Q: The target is a pyridoxamine 5'-phosphate oxidase N-terminal domain-containing protein from unclassified Candidatus Bathyarchaeota.

Target sequence: MVKMPEELLKMVKEKHIAALATVGPDGVPNVSPKGFTYLDEETLAYVDIYSARTLENIRANPKVAIAIWDSRTVTGFQVKGTASIHGPGDPVYEEIVARYIRAHHPDGRGVPERMFVVTIRAEEVYSLRPADRGKRLA

Starting nanobody, numbered sequentially: QVQLVESGGGLVQAGGSLRLSCAASGITDLLGVVAWYRQDPGKQRALVARIYLFNRTRYDDSVKGRFTISRDNAKNTVHLQMNSLKPEDTAVYYCNAESLFEVDDYWGQGTQVTVSS

Co-folded model of the target and the binder:
Amino acid sequence: MVKMPEELLKMVKEKHIAALATVGPDGVPNVSPKGFTYLDEETLAYVDIYSARTLENIRANPKVAIAIWDSRTVTGFQVKGTASIHGPGDPVYEEIVARYIRAHHPDGRGVPERMFVVTIRAEEVYSLRPADRGKRLA
Amino acid sequence: QVQLVESGGGLVQAGGSLRLSCAASGITDLLGVVAWYRQDPGKQRALVARIYLFNRTRYDDSVKGRFTISRDNAKNTVHLQMNSLKPEDTAVYYCNAESLFEVDDYWGQGTQVTVSS
Repeated sequence: MVKMPEELLKMVKEKHIAALATVGPDGVPNVSPKGFTYLDEETLAYVDIYSARTLENIRANPKVAIAIWDSRTVTGFQVKGTASIHGPGDPVYEEIVARYIRAHHPDGRGVPERMFVVTIRAEEVYSLRPADRGKRLA
Repeated sequence: QVQLVESGGGLVQAGGSLRLSCAASGITDLLGVVAWYRQDPGKQRALVARIYLFNRTRYDDSVKGRFTISRDNAKNTVHLQMNSLKPEDTAVYYCNAESLFEVDDYWGQGTQVTVSS
């Protein structure tokens, strides 16, 4: 595991949405936007509501990549890591889902019927700033 | 409406201890990532200690081994135990709390810590 740069953690908090890349047993990549948060300096997480392909891919191959980008500052990061899926009864699931519902469904309306929590432990961090030419930051 | 209330500051002699508390009121959600910052006159706030979910912590080098940040989810509070206090620790200390899924963070109004020789 590696410590993510503070600038990356700030970007996750401010932008929320990042691209998640997964690959299943057929070798075909899948990319979709997810609403990320960070749990600590080594762990990202998102609540997965309806992602058949994404979850299938993670179950078959937990290696994932995340890209977050800010076009205003022309900066961004790629995080490579290992994903874990958490369901009902898991303390990680219960804690994060309770907070998710309070933030996104404060009146109790529209709560998704099926949710999972996906955590990603960071293993490699790269700069996406063009001048850095793919520099590894952690 | 989120309101953060800091307490536990005051005047203490060098070598003494203080325990700062940060509590949320007016909301039903638990505190997420919480940090203590200090502010010296004429300077920007500086990070002292941070606690993440599941009790991961980070400290500024100047306070490692002397300060301990902790979380009590039952009371929805975060504490900063400040031991072996030095005159250089004199500052206004602020609690900052981040929600896990919201952009905005919250600040308390600050509590004065004064360490005399």

A: All structures and outcomes here are computed predictions, unverified by measurement.

Q: Do the binder mutations R50D and L100S make the predicted association less stable?

A: Yes, far less, with no reliable pose. In CDR3, L100 packs against the target's T37, L39, I96 and R99, while CDR2's R50 only grazes target E6. Small, polar serine probably cannot fill leucine's place, though the charge reversal may also matter.

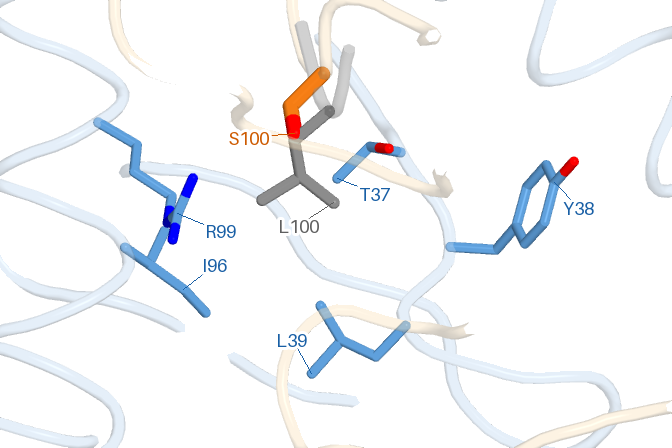
L100S near target T37, L39, I96 and R99, with the old side chain gray, the new orange and target residues blue. Here and below, any dashes link polar atoms that lie close in one sampled model; the text goes by what most predictions agree on, which may be fewer bonds.

Q: True or false: Y52H with L100I weakens predicted binding.

A: True, greatly, and the model cannot place the mutant. CDR2's Y52 lies along target residues Y38 to E41. Histidine offers a smaller, more polar ring, and isoleucine branches closer to the backbone than leucine; either could spoil the fit.

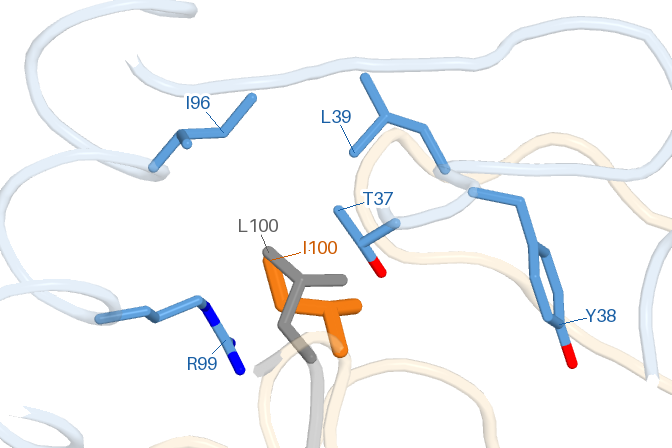
L100I beside target T37, L39, I96 and R99.

Q: Does binding get worse or better with L31Y and R56T?

A: Most likely neither. CDR2's T56 gives up arginine's salt bridges to target D40 and E42, but also its proximity to the like-charged target R121. In CDR1, Y31 keeps the backbone hydrogen bond to target R99 and adds packing there. These changes may cancel.

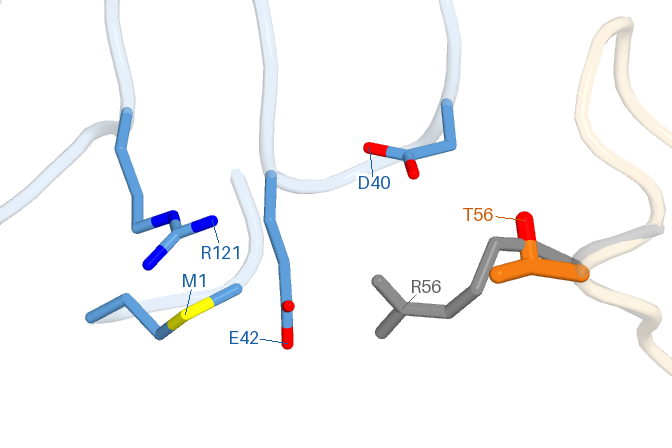
R56T near target D40, E42 and R121.

Q: Are V33I and F54L a predicted gain or loss?

A: Seemingly a wash. CDR1's larger I33 packs against target Y38, while binder Y52 loses that contact. CDR2's L54 still covers target V92 and exchanges target E95 for L39, so hydrophobic contact appears merely redistributed.

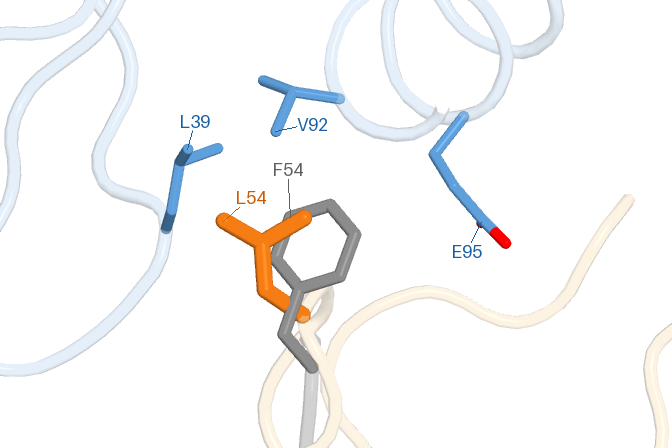
F54L among target L39, V92 and E95.

Q: Do L30M, L31M and R58H destabilize the modelled complex?

A: No, stability is about the same. M30 loosens its hold on target R99, M31 keeps its backbone bond there, and CDR2's H58 loses the salt bridge to target E41. A new bridge from binder D29 to target R102 may compensate.

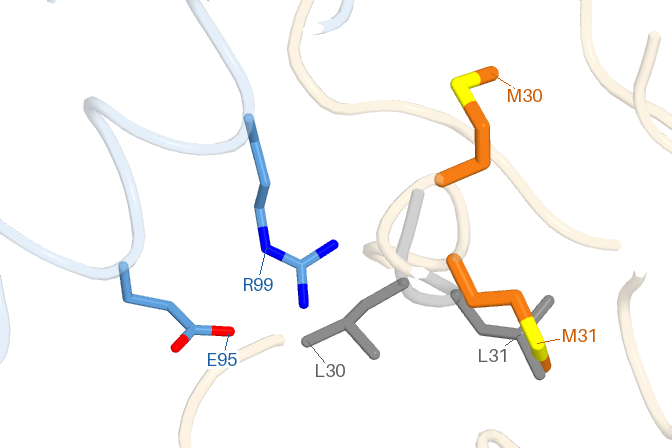
L30M and L31M near target E95 and R99.

Q: True or false: L30W with F101N makes a weaker predicted binder.

A: True, much weaker, with no dependable pose. CDR3's F101 nestles among target T37, V47, I96, R99, Y100 and H104. Asparagine probably fills this largely hydrophobic pocket poorly, though bulky W30 could also interfere near target R99.

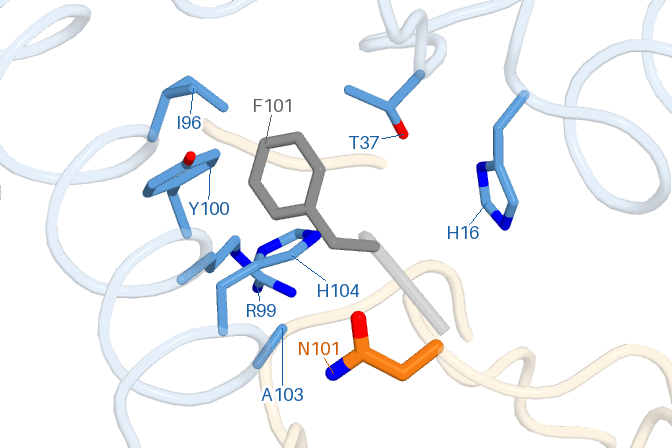
F101N amid target T37, I96, Y100 and H104.

Q: Is binding worse or better with T28D and F101S?

A: Far worse, most likely; no convincing complex emerges. CDR1's T28 only brushes target R102, so suspicion falls on again replacing the pocket's ring with a small polar group.

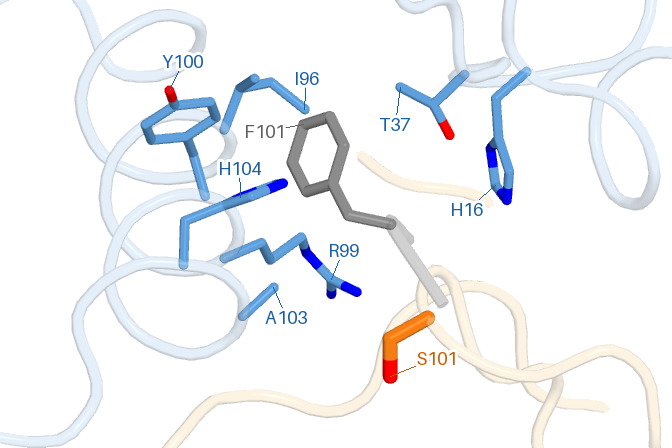
F101S amid target T37, I96, Y100 and H104.

Q: Would T28Q with L30I be a gain or a loss?

A: A predicted gain, and this mutant becomes the incumbent. Neither new residue holds a steady target contact, although L30 touched target R99. Elsewhere, binder L53 gains packing on target E95, binder F54 on target L39, and binder V103 makes a backbone hydrogen bond to target K13. The benefit may be indirect, through the way the loops settle.

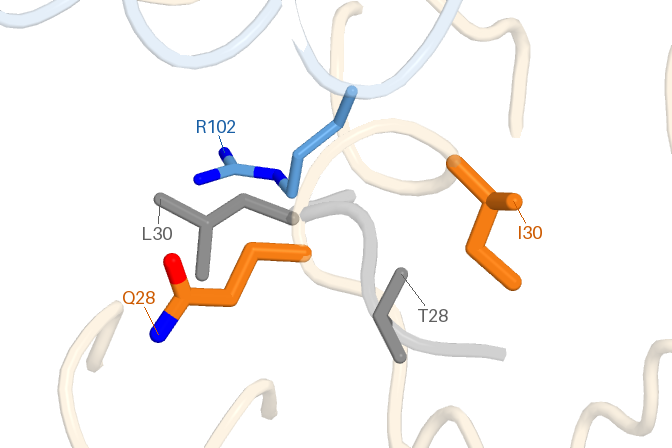
L30I and T28Q near target R102, with the old binder laid onto the new pose.

Q: Do Q28T, Y52F and F101L make the association less stable?

A: Yes, far less in the model, which finds no trustworthy pose. Binder position 28 simply reverts, F52 lacks the hydroxyl for hydrogen bonding to target E41, and L101 puts less bulk in the pocket. Their effects cannot be separated here.

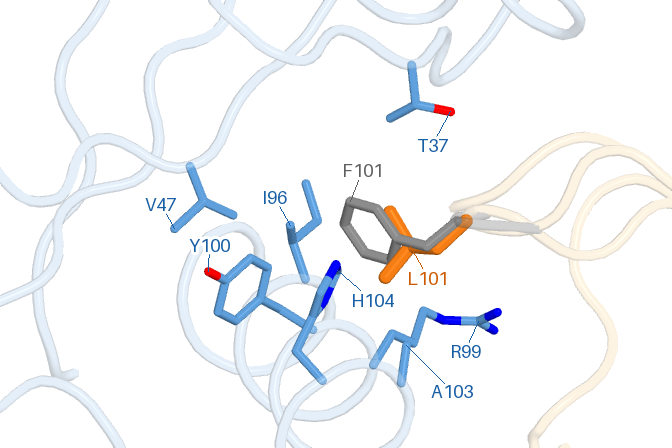
F101L among target V47, I96, Y100 and H104.

Q: True or false: Y52F with R56K weakens predicted binding.

A: False, it strengthens, and both mutations join the incumbent. F52 loses the hydrogen bond to target E41 but keeps the ring's packing along target Y38 to E41. K56 forms salt bridges to both target D40 and E42, where the incumbent's arginine bridged only E42. Lysine may fit this acidic patch better, though neither mutation is tested alone.

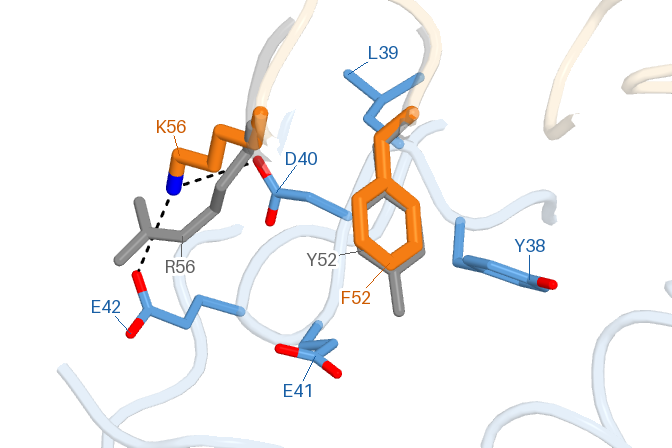
Y52F and R56K along target Y38, L39, D40, E41 and E42.

Q: Does binding get worse or better with L31I, G32N and L100R?

A: Much worse, most likely. I31 keeps its backbone bond and N32 makes only glancing contacts. R100 loses leucine's packing on target R99 and the backbone bond to target T37, while binder D29 also lets go of target R99. A positive charge beside that arginine is plausibly unwelcome.

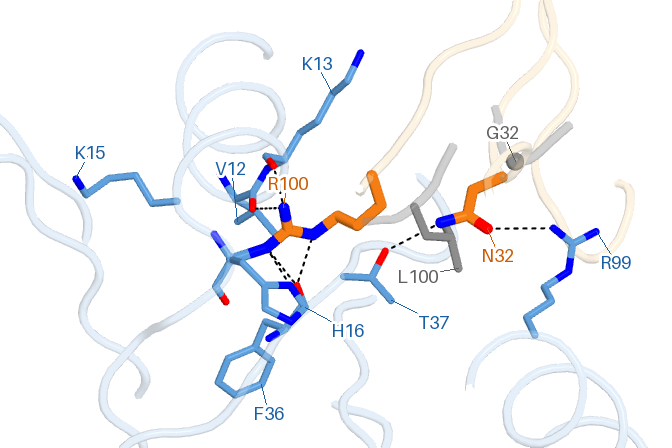
L100R and G32N near target F36, T37 and R99, with the old binder laid onto the new pose.

Q: Are D29F and L31R a gain or a loss?

A: A large predicted loss, leaving the pose uncertain. In the incumbent, CDR1's D29 rests against target R99 and R102. Removing an acid and adding a base next to these arginines probably sets up repulsion.

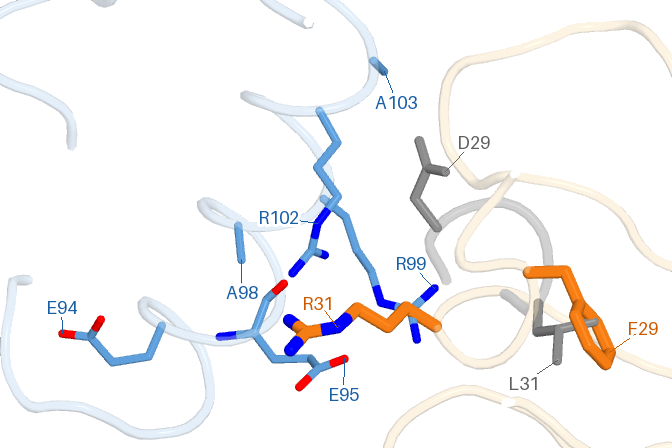
L31R and D29F near target E95, R99 and R102, with the mutant laid onto the earlier design's pose.

Q: Do F54G and F101Y destabilize the predicted association?

A: Yes, severely, and no pose is credible. Glycine removes the ring covering target L39, V92, E95 and I96, and makes CDR2 more flexible. Tyrosine adds a hydroxyl that the pocket may not accommodate. Either could be responsible.

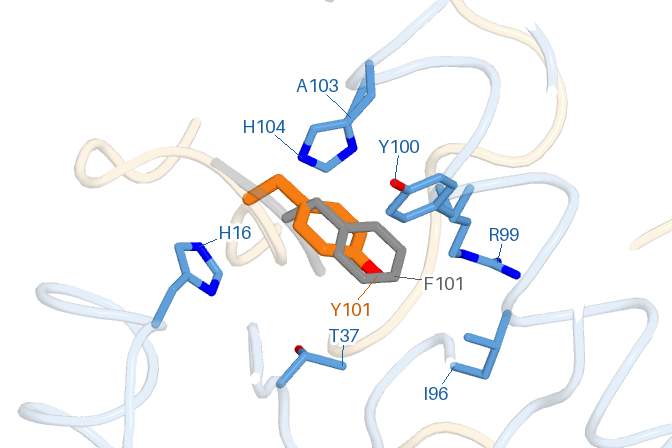
F101Y amid target T37, I96, Y100 and H104.

Q: True or false: Q28T, F101L and V103A together weaken predicted binding.

A: True, it becomes weaker. T28 gains a hydrogen bond to target R102, and binder A103 shifts its backbone bond from target K13 to H16. L101 touches target T37 but no longer packs on I96, A103 or H104, suggesting that leucine underfills the pocket.

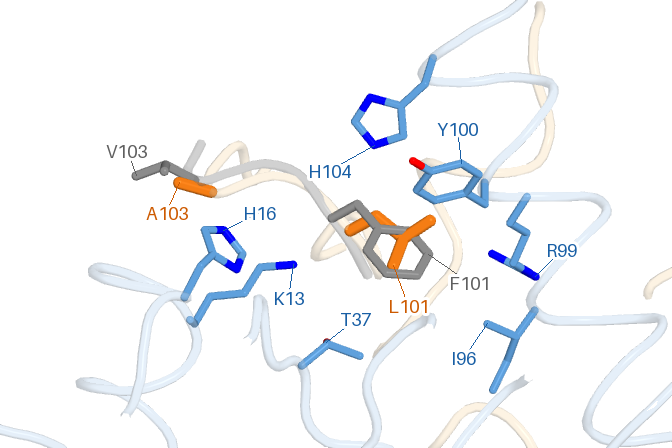
F101L and V103A near target K13, H16, I96 and H104.

Q: Is binding worse or better with F52L and V103D?

A: Far worse, most likely. Of the target stretch from Y38 to E41, L52 packs only on D40, and neighboring binder F54 loses target L39 and I96. D103 hydrogen-bonds to target H16 in place of the backbone bond to K13. The flat ring at 52 may help seat CDR2.

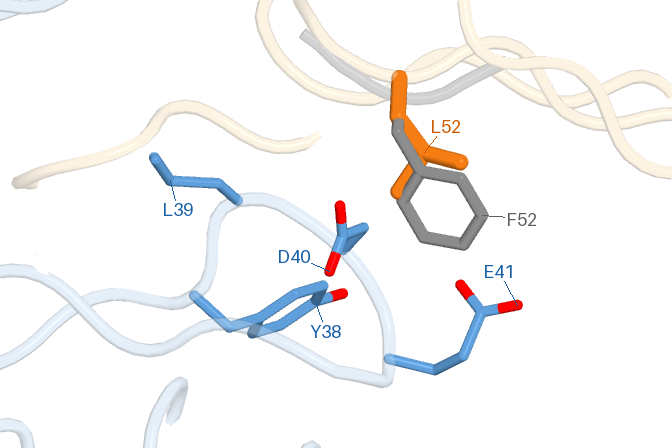
F52L beside target Y38, L39, D40 and E41.

Q: Would L31Y with R58N be a gain or a loss?

A: A predicted loss. Y31 now drops the backbone bond to target R99, and N58 loses packing and a salt bridge with target E41, although binder R50 picks up a bridge there. Earlier mutants with Y31 or H58 held level, so the effect probably depends on context.

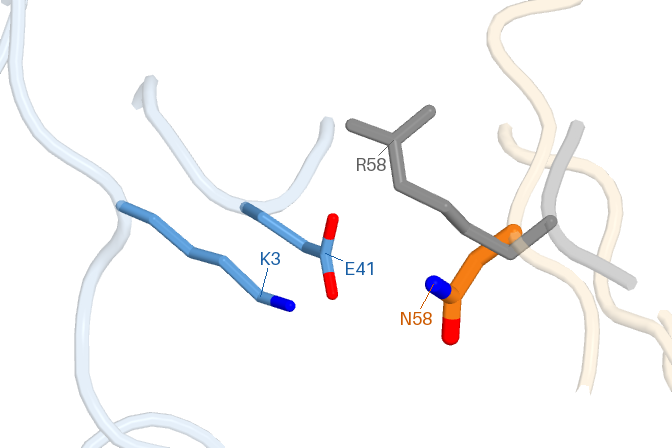
R58N near target K3 and E41.

Q: Do S99A, F101W and V103A make the association less stable?

A: No, the modelled association becomes more stable, and all three enter the incumbent. W101 keeps phenylalanine's contacts, adds packing on target H16, T37 and V47, and hydrogen-bonds to target H16 and the backbone of G35 and F36. Binder A99 and A103 touch the target only lightly. The larger ring with its NH donor is the likeliest cause, though it is not isolated.

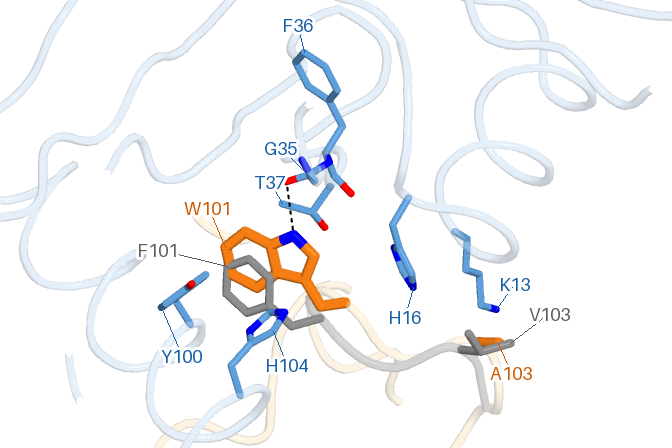
F101W and V103A near target H16, G35, F36, T37 and Y100.

Q: True or false: F54L with E102G weakens predicted binding.

A: True, greatly. L54 keeps target E95 but loses L39, V92 and I96. CDR3's G102 trades a salt bridge with target R102 for backbone bonds to target K13 and H16, while binder W101 loses its own bond to H16. Since an earlier mutant tolerated F54L, the lost acid or a looser CDR3 may matter more.

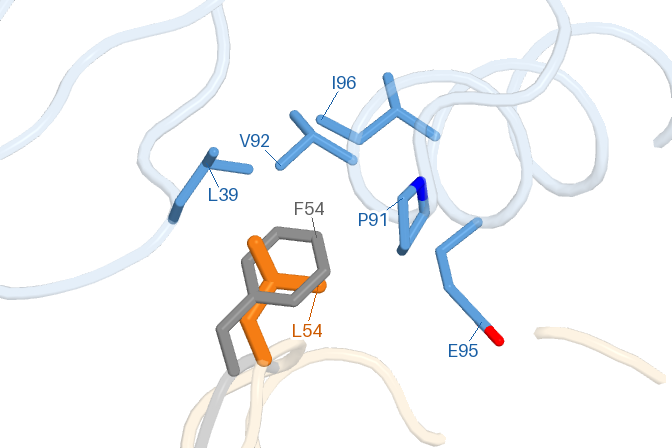
F54L near target L39, V92, E95 and I96.

Q: Which design is best overall?

A: The incumbent carrying T28Q, L30I, Y52F, R56K, S99A, F101W and V103A. It has a confidently modelled interface and is predicted to bind far better than the starting nanobody.

Its sequence: QVQLVESGGGLVQAGGSLRLSCAASGIQDILGVVAWYRQDPGKQRALVARIFLFNKTRYDDSVKGRFTISRDNAKNTVHLQMNSLKPEDTAVYYCNAEALWEADDYWGQGTQVTVSS

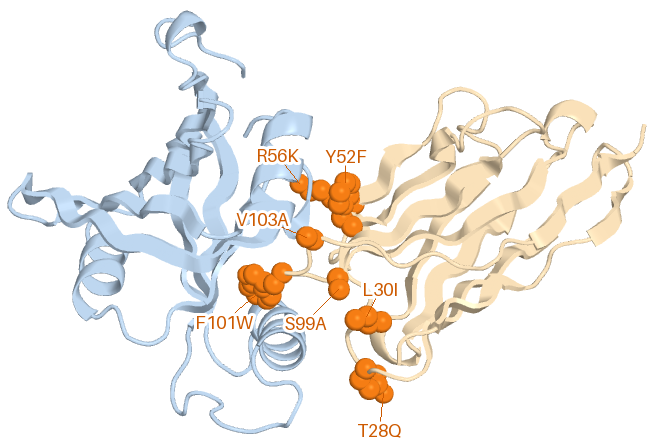
The final complex, with the target pale blue, the binder pale orange and side chains that differ from the start as orange spheres.

Q: What does this target want from a binder?

A: The predictions favor a large aromatic at binder position 101, preferably tryptophan, filling the pocket around target T37, V47, I96, Y100 and H104, with leucine beside it at 100. In CDR2 they favor a ring at 52 along target L39 to E41, and a hydrophobic side chain at 54, preferably phenylalanine, over target L39, V92 and I96.

Around that core, they favor complementary charges: binder K56 and R58 against target D40, E41 and E42; binder D29 and E102 against target R99 and R102; and binder E98 and D105 against target K13.

They disfavor small or polar replacements at binder positions 100 and 101, losing the ring at 52, glycine at 54 or 102, and positive charge near target R99. Because every mutant combines mutations, each single-position preference remains an inference.